Engineer: The target is a PqqD family protein from Eubacterium: MKIKQGFILRNVAGNNVVVPVGEATIDFNGMMSLNETGAFLFEKMIEGTTKEQLIEQLMSQYEIDADTAKNDVEEFIEKVKKENLFE

The starting binder is this nanobody, numbered sequentially along its chain: EVQLVESGGGLVQPGRSLTLSCAASGFTISDNNMGWYRQAPGKQRELVAAILVDLPLYADSVKGRFTISRDNAKNSIYLQMNSLRPEDTALYYCAKSPIDSGGMMSRFDPDYWGQGTQVTVSS

Predicted complex (target, then binder):
Amino acid sequence: MKIKQGFILRNVAGNNVVVPVGEATIDFNGMMSLNETGAFLFEKMIEGTTKEQLIEQLMSQYEIDADTAKNDVEEFIEKVKKENLFE
Amino acid sequence: EVQLVESGGGLVQPGRSLTLSCAASGFTISDNNMGWYRQAPGKQRELVAAILVDLPLYADSVKGRFTISRDNAKNSIYLQMNSLRPEDTALYYCAKSPIDSGGMMSRFDPDYWGQGTQVTVSS
């Protein structure tokens, strides 16, 4: 799972914002805000990752159980898919 | 209850300037992402400029020519449009979106729109 080229994560006054960059990205409908958990997961997806790696990293970072981590990761993957942000 | 009222549109010659205003009521603009969209005849509505939290962002077609600003005391946003071109001709809308809808990912998706103000750039 990897995020398309042309999207970056910015922190704006404590808020995490996914912004498009480059000429092909003028459609603002792809603009999104991320909470702390979302920003953590999105950064891993920018570099490319697997669902299993995301679950392990989320559990390690936030000391939550496996079922909670799995549910959060699956919810986030579905949102990223709905926004057509995967390569 | 929520209202967005645009003003300042008109007919202008290419190269001239206009300032659009959007007066908001029923909510506090600093608690929301605010933006300007436009729709030309036969085209899809497109975002022109926005303030996401405190970050002004612009479509590439207007960068360097348009400036979005916010006045929290007047509960209003503005769009300064310089060096206007015929292709800027459109109905311009003010829009708002919640900054945070409580999820891991929240789309900038306007939930209220104004009626729009017409900008026509013609010789």

Analyst: All the structures and binding changes here are computed predictions, not experimental observations.

Engineer: The first mutant is D54N+L55N+G103N. In the binder's CDR2, D54 grazes target V12 and A13, and L55 rests on V12. In CDR3, G103 skims target N35. What happens?

Analyst: Predicted affinity decreases, and the nanobody has no reliable placement. Putting polar asparagine against a valine may cost hydrophobic contact, but the swaps can't be judged separately.

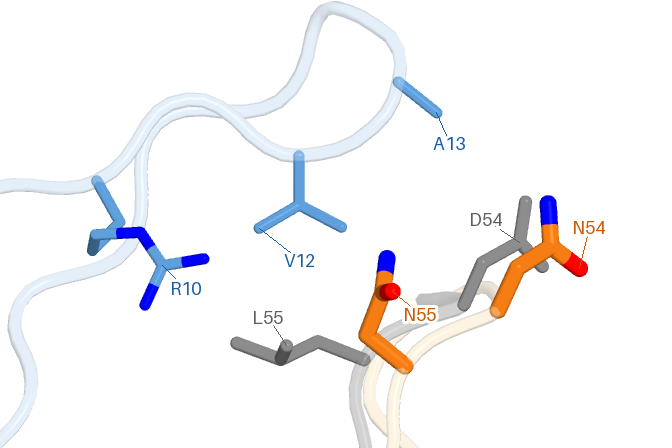
L55N and D54N overlaid on the earlier pose near target R10, V12 and A13, with old side chains gray, new ones orange and target residues blue. Dashes in these pictures mark polar contacts in a single prediction; a bond that most other predictions lack is treated as absent in the text.

Engineer: What about L57F+G103P+M104G? Binder L57 lies against target M31, and G103 skims N35. Binder M104 makes a backbone hydrogen bond with target N35 and nestles among N35, T37, G38, D72, E75 and F76.

Analyst: There is a large decrease in predicted affinity, and the binding mode is uncertain. Glycine would vacate the methionine's pocket, though the other swaps may contribute.

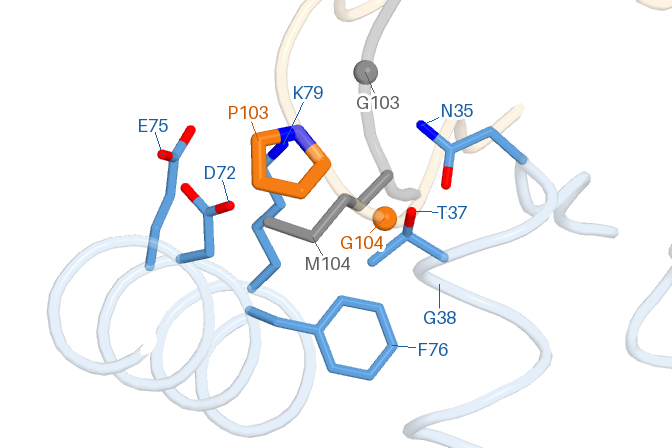
M104G and G103P by target N35, T37, G38, D72, E75 and F76.

Engineer: And L57H alone, replacing the leucine on target M31?

Analyst: Predicted affinity decreases sharply, with no dependable structure to inspect. In this background, the more polar ring may be a poor substitute for leucine beside a methionine.

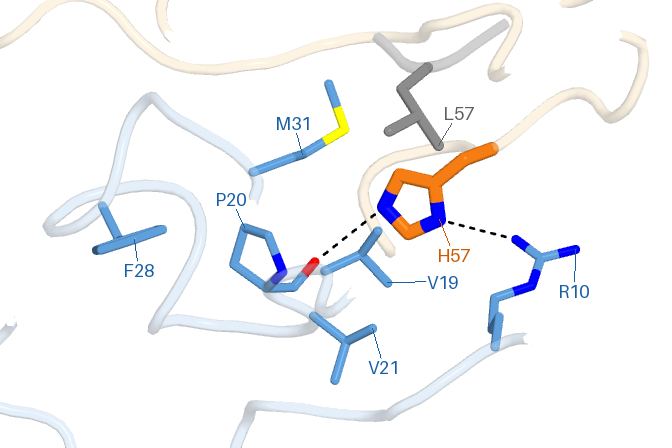
L57H near target V19, P20, F28 and M31.

Engineer: How does M104H fare, changing the residue lodged between target N35 and F76?

Analyst: It brings a steep decrease in predicted affinity. Its contacts are unresolved, but a rigid, polar ring probably can't follow the pocket as flexible methionine does.

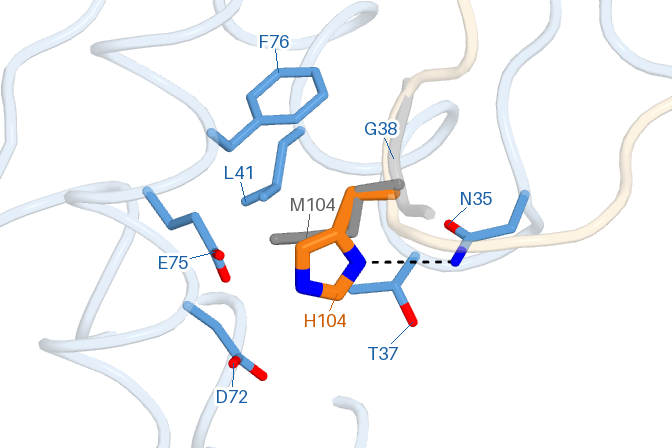
M104H among target N35, T37, G38, L41 and F76.

Engineer: Y58H alters a CDR2 tyrosine with no consistent target contact. What does that do?

Analyst: Predicted affinity decreases, and the pose becomes uncertain. The contacts don't explain why.

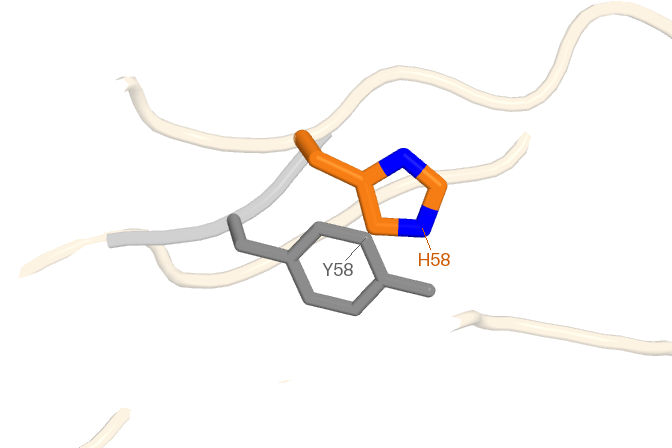
Y58H, with no target residue close enough to draw.

Engineer: Take L55V+R107K+F108H. Binder L55 touches target V12. In CDR3, R107 forms a salt bridge with target E83 and bonds to the N29 backbone, while F108 leans on target M31 and pairs with its backbone.

Analyst: Predicted affinity is about the same, so the starting design remains the incumbent. The pose shifts, with V55 touching target V12 and A13. K107 keeps the salt bridge and meets target M32 but loses the N29 bond. H108 holds on to M31, touches M32 and hydrogen-bonds to target S33. Retaining the charge and backbone pairing may be what makes this tolerable.

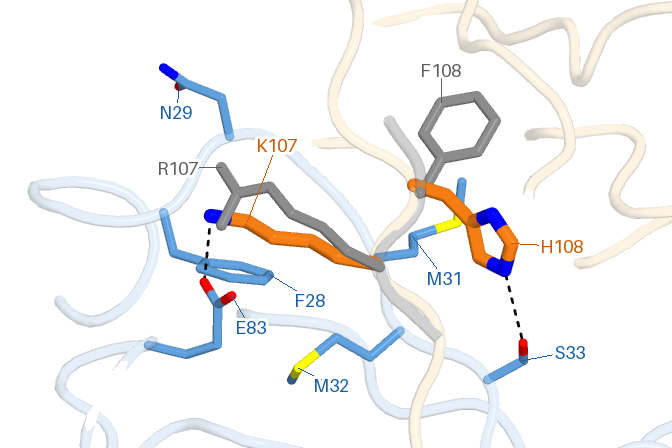
F108H and R107K with target N29, M31, M32, S33 and E83.

Engineer: Binder S106 pairs backbone to backbone with target S33. What does S106R give?

Analyst: A decrease in predicted affinity. The backbone bond survives and binder R107 gains contact with target M32, so the contacts offer no clear cause.

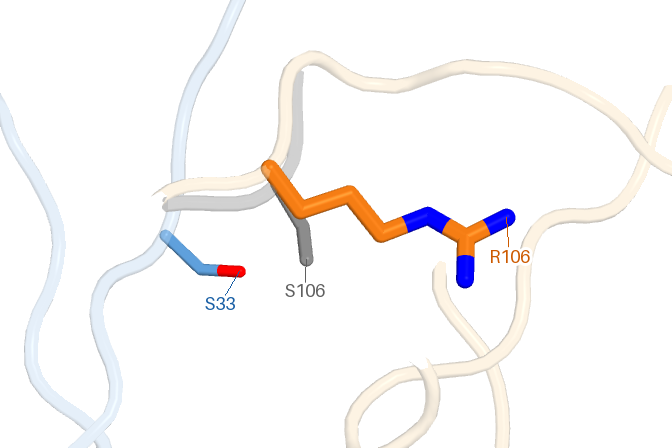
S106R beside target S33.

Engineer: What about F108H by itself, at the position paired with target M31?

Analyst: Predicted affinity is essentially unchanged, and the swap isn't kept. H108 again preserves the M31 contacts, adding target M32 and a hydrogen bond to S33. As the pose shifts, binder Q44 reaches target I26 and binder Y58 bonds to R10, while binder V53 leaves N15 and M105 leaves K79. Gains and losses may cancel.

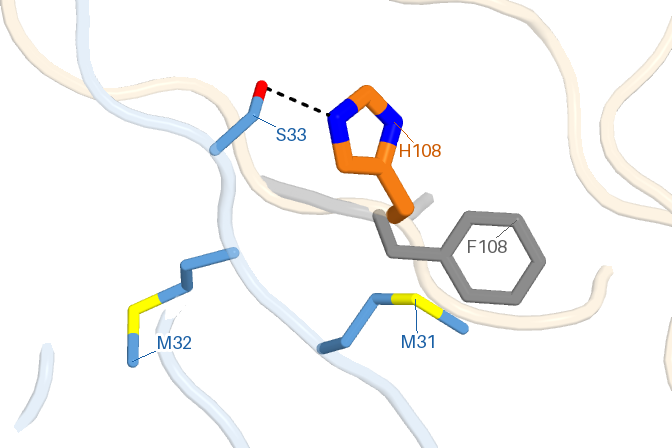
F108H with target M31, M32 and S33.

Engineer: M104Y puts tyrosine where methionine meets target T37, G38 and F76. The result?

Analyst: Predicted affinity decreases greatly, and no trustworthy pose emerges. As with histidine, a ring may be the wrong shape for this pocket.

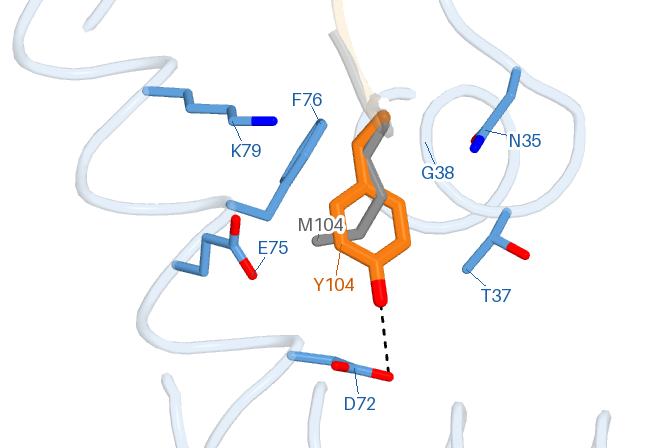
M104Y among target N35, T37, G38, E75 and F76.

Engineer: And tyrosine in place of the leucine against target M31, L57Y?

Analyst: That decreases predicted affinity and leaves the placement unclear. The bulkier side chain may be hard to accommodate in these surroundings.

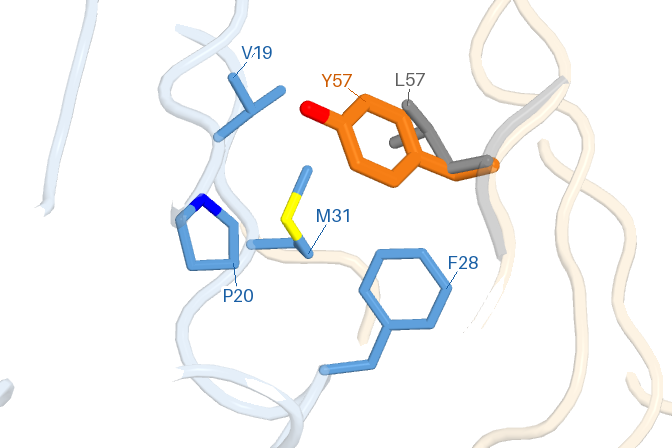
L57Y overlaid on the earlier pose near target V19, P20, F28 and M31.

Engineer: Binder M105 sits among target M32, L34, F42, F76 and K79. How does M105E do?

Analyst: The decrease in predicted affinity is large, with no settled pose. Despite the nearby lysine, this patch is mostly hydrophobic, and burying a carboxylate there is probably costly.

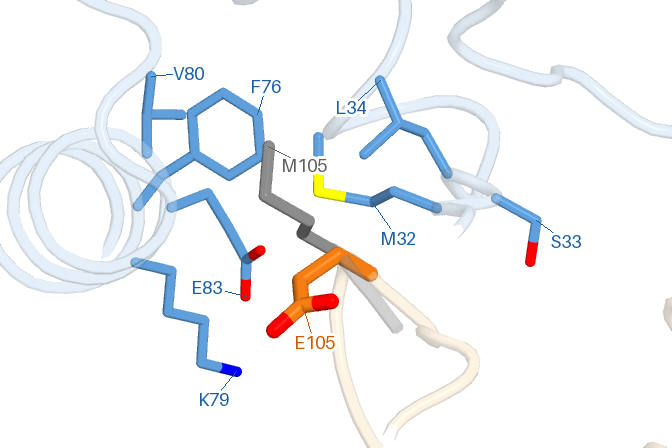
M105E with target M32, L34, F76, K79 and V80.

Engineer: A50S changes a CDR2 alanine that makes no regular contact with the target. What follows?

Analyst: Predicted affinity increases greatly, making this the incumbent. S50 itself only brushes target M31. Binder L55 gains M31, and L57 gains target P20 and G30. Meanwhile binder V53 loses target N15, M105 loses F42, and F108 loses its backbone bond to M31. The hydroxyl may help CDR2 settle differently, but these contacts don't explain so large a gain.

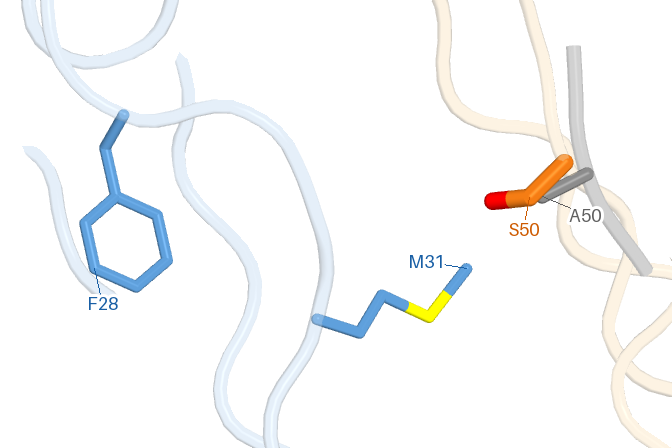
A50S near target F28 and M31.

Engineer: On top of A50S comes S101L+M104D+S106F. Binder S101 grazes target S33 and N35, M104 fills its pocket by F76, and S106 pairs with S33.

Analyst: Predicted affinity decreases steeply. D104 makes a salt bridge with target K79 but gives up the pocket and the N35 backbone bond. L101 touches target N15, and F106 still pairs with S33. The emptied pocket is a likely cause, though this mutant doesn't isolate it.

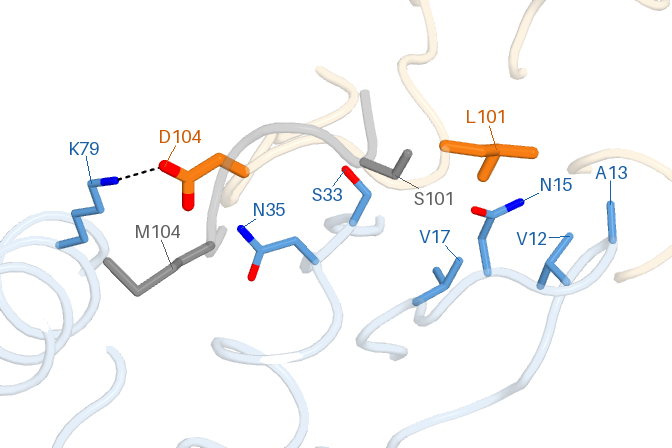
M104D and S101L with target N15, S33, N35 and K79.

Engineer: What of L57M+M104R+S106Y? Binder L57 now touches target P20, G30 and M31, with M104 in its pocket and S106 paired to target S33.

Analyst: Here predicted affinity decreases. M57 and Y106 retain the old contacts. R104 keeps target N35 and F76 and forms salt bridges with D72 and E75, but loses T37 and G38. Binder M105 also slips off target V80 and L85. Arginine's long chain may partly mimic methionine, yet the added charge pairs apparently don't offset the mutant's losses.

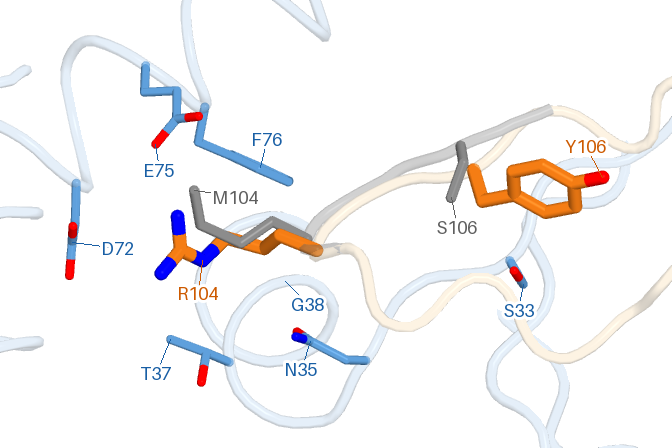
M104R and S106Y with target S33, N35, D72, E75 and F76.

Engineer: In CDR1, N33 only just reaches target M31. What does N33L do?

Analyst: It increases predicted affinity and joins A50S in the incumbent. L33 now sits against M31, plausibly because leucine suits that nonpolar side chain better than an amide does. Binder L57 also gains target V19, and framework D60 hydrogen-bonds to target T25.

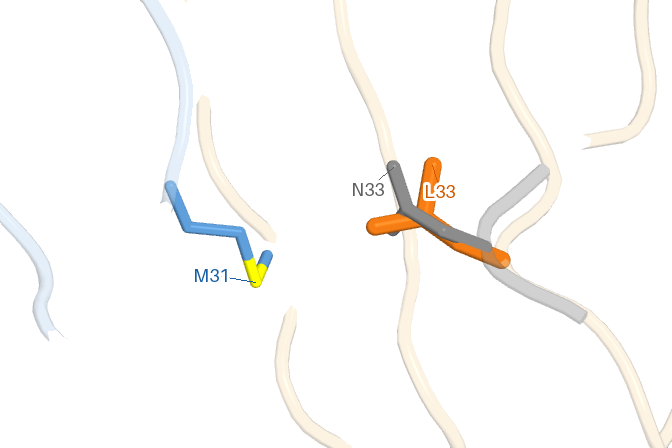
N33L beside target M31.

Engineer: Consider G103N+M104V+M105E. In this incumbent, G103 makes the backbone bonds to target N35. Binder M104 touches target T37, G38, D72, E75 and F76, and M105 touches M32, L34, F42, K79, V80 and L85.

Analyst: A large decrease in predicted affinity results, without a credible pose. That fits M105E's behavior alone, and short, branched valine may also underfill the neighboring pocket.

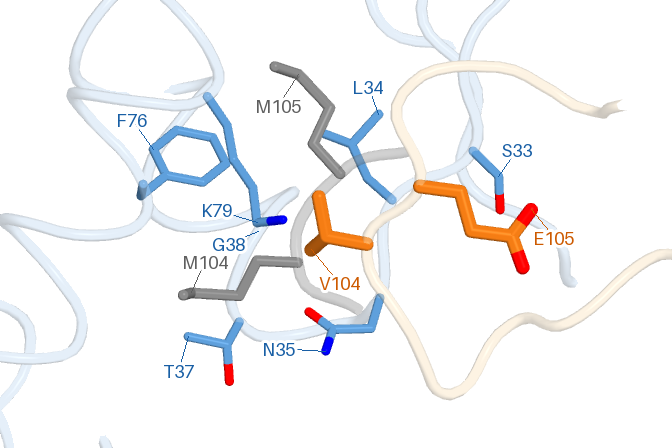
M104V and M105E overlaid on the earlier pose near target L34, T37, G38, F76 and K79.

Engineer: And S101T, where the binder's serine lightly touches target S33, L34 and N35?

Analyst: Predicted affinity holds about level, and the incumbent stays. T101 merely grazes N35, while a backbone bond to that residue passes from binder G103 to G102. The extra methyl seems to find little to engage.

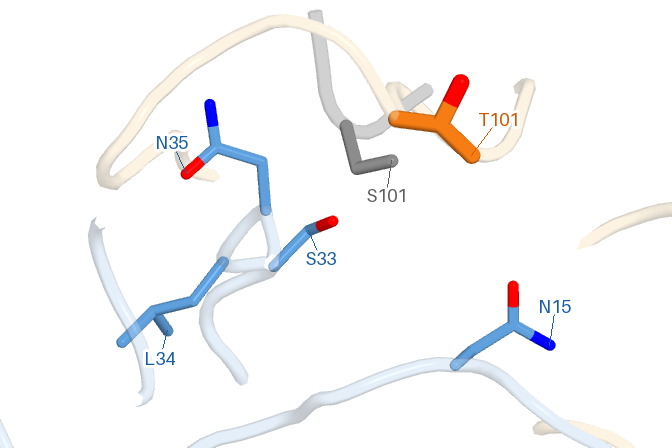
S101T near target N15, S33, L34 and N35.

Engineer: How about L57H+D100P+G103P? Binder L57 lies on target V19, P20, G30 and M31, D100 has no stable contact, and G103 bonds to target N35.

Analyst: Predicted affinity increases, and all three swaps are kept. H57 loses V19 but retains the other contacts and hydrogen-bonds to target N29 and the G30 backbone. P100 rests on target S33, and the backbones of P103 and G102 bond to N35. Binder L55 gains target R10, and framework K63 bonds to the backbone of target G22.

The prolines may stiffen CDR3 in a useful shape, but no single swap can take the credit. L57H alone sharply decreases predicted affinity in the starting design, so its effect appears to depend on the prolines, on S50 and L33, or on both.

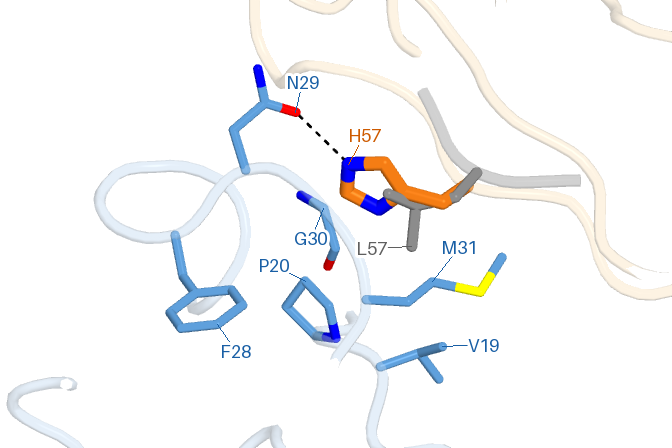
L57H with target V19, P20, N29, G30 and M31.

Engineer: Which design comes out best overall?

Analyst: The one carrying N33L+A50S+L57H+D100P+G103P, with a confidently modelled interface and a large increase in predicted affinity over the start: EVQLVESGGGLVQPGRSLTLSCAASGFTISDNLMGWYRQAPGKQRELVASILVDLPHYADSVKGRFTISRDNAKNSIYLQMNSLRPEDTALYYCAKSPIPSGPMMSRFDPDYWGQGTQVTVSS

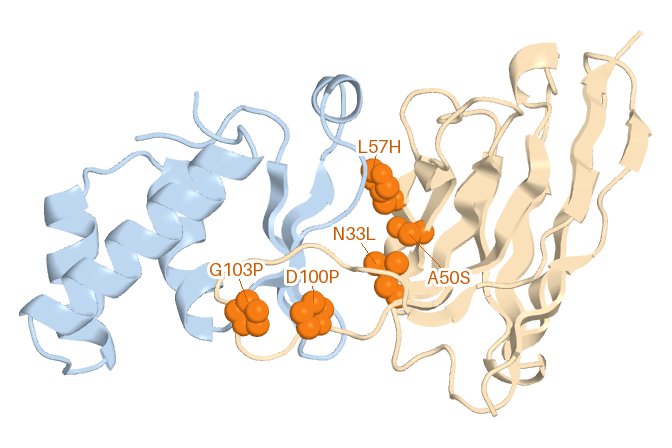
The whole final complex, with the target pale blue, the binder pale orange and side chains that differ from the start as orange spheres.

Engineer: So what does this target want from a binder?

Analyst: The predictions favor a CDR3 that pairs its backbone with target S33 and N35 and supplies flexible, nonpolar side chains. Binder M104 fits by target T37, G38 and F76, and M105 by M32, L34, V80 and L85. A positive residue at binder 107 complements target E83, and position 108 accepts phenylalanine or histidine.

They also favor hydrophobic cover for target M31 and V12, supplied between them by binder L33, L52, V53 and L55, along with serine at 50. Histidine at 57 is favored only in the final combination, with prolines at 100 and 103.

The swaps to avoid are rings at binder 104, glutamate at 105, arginine at 106 and, at least in the starting background, tyrosine at 57 or histidine at 58. Every mutant that replaces M104 has lower predicted affinity, even those that gain salt bridges.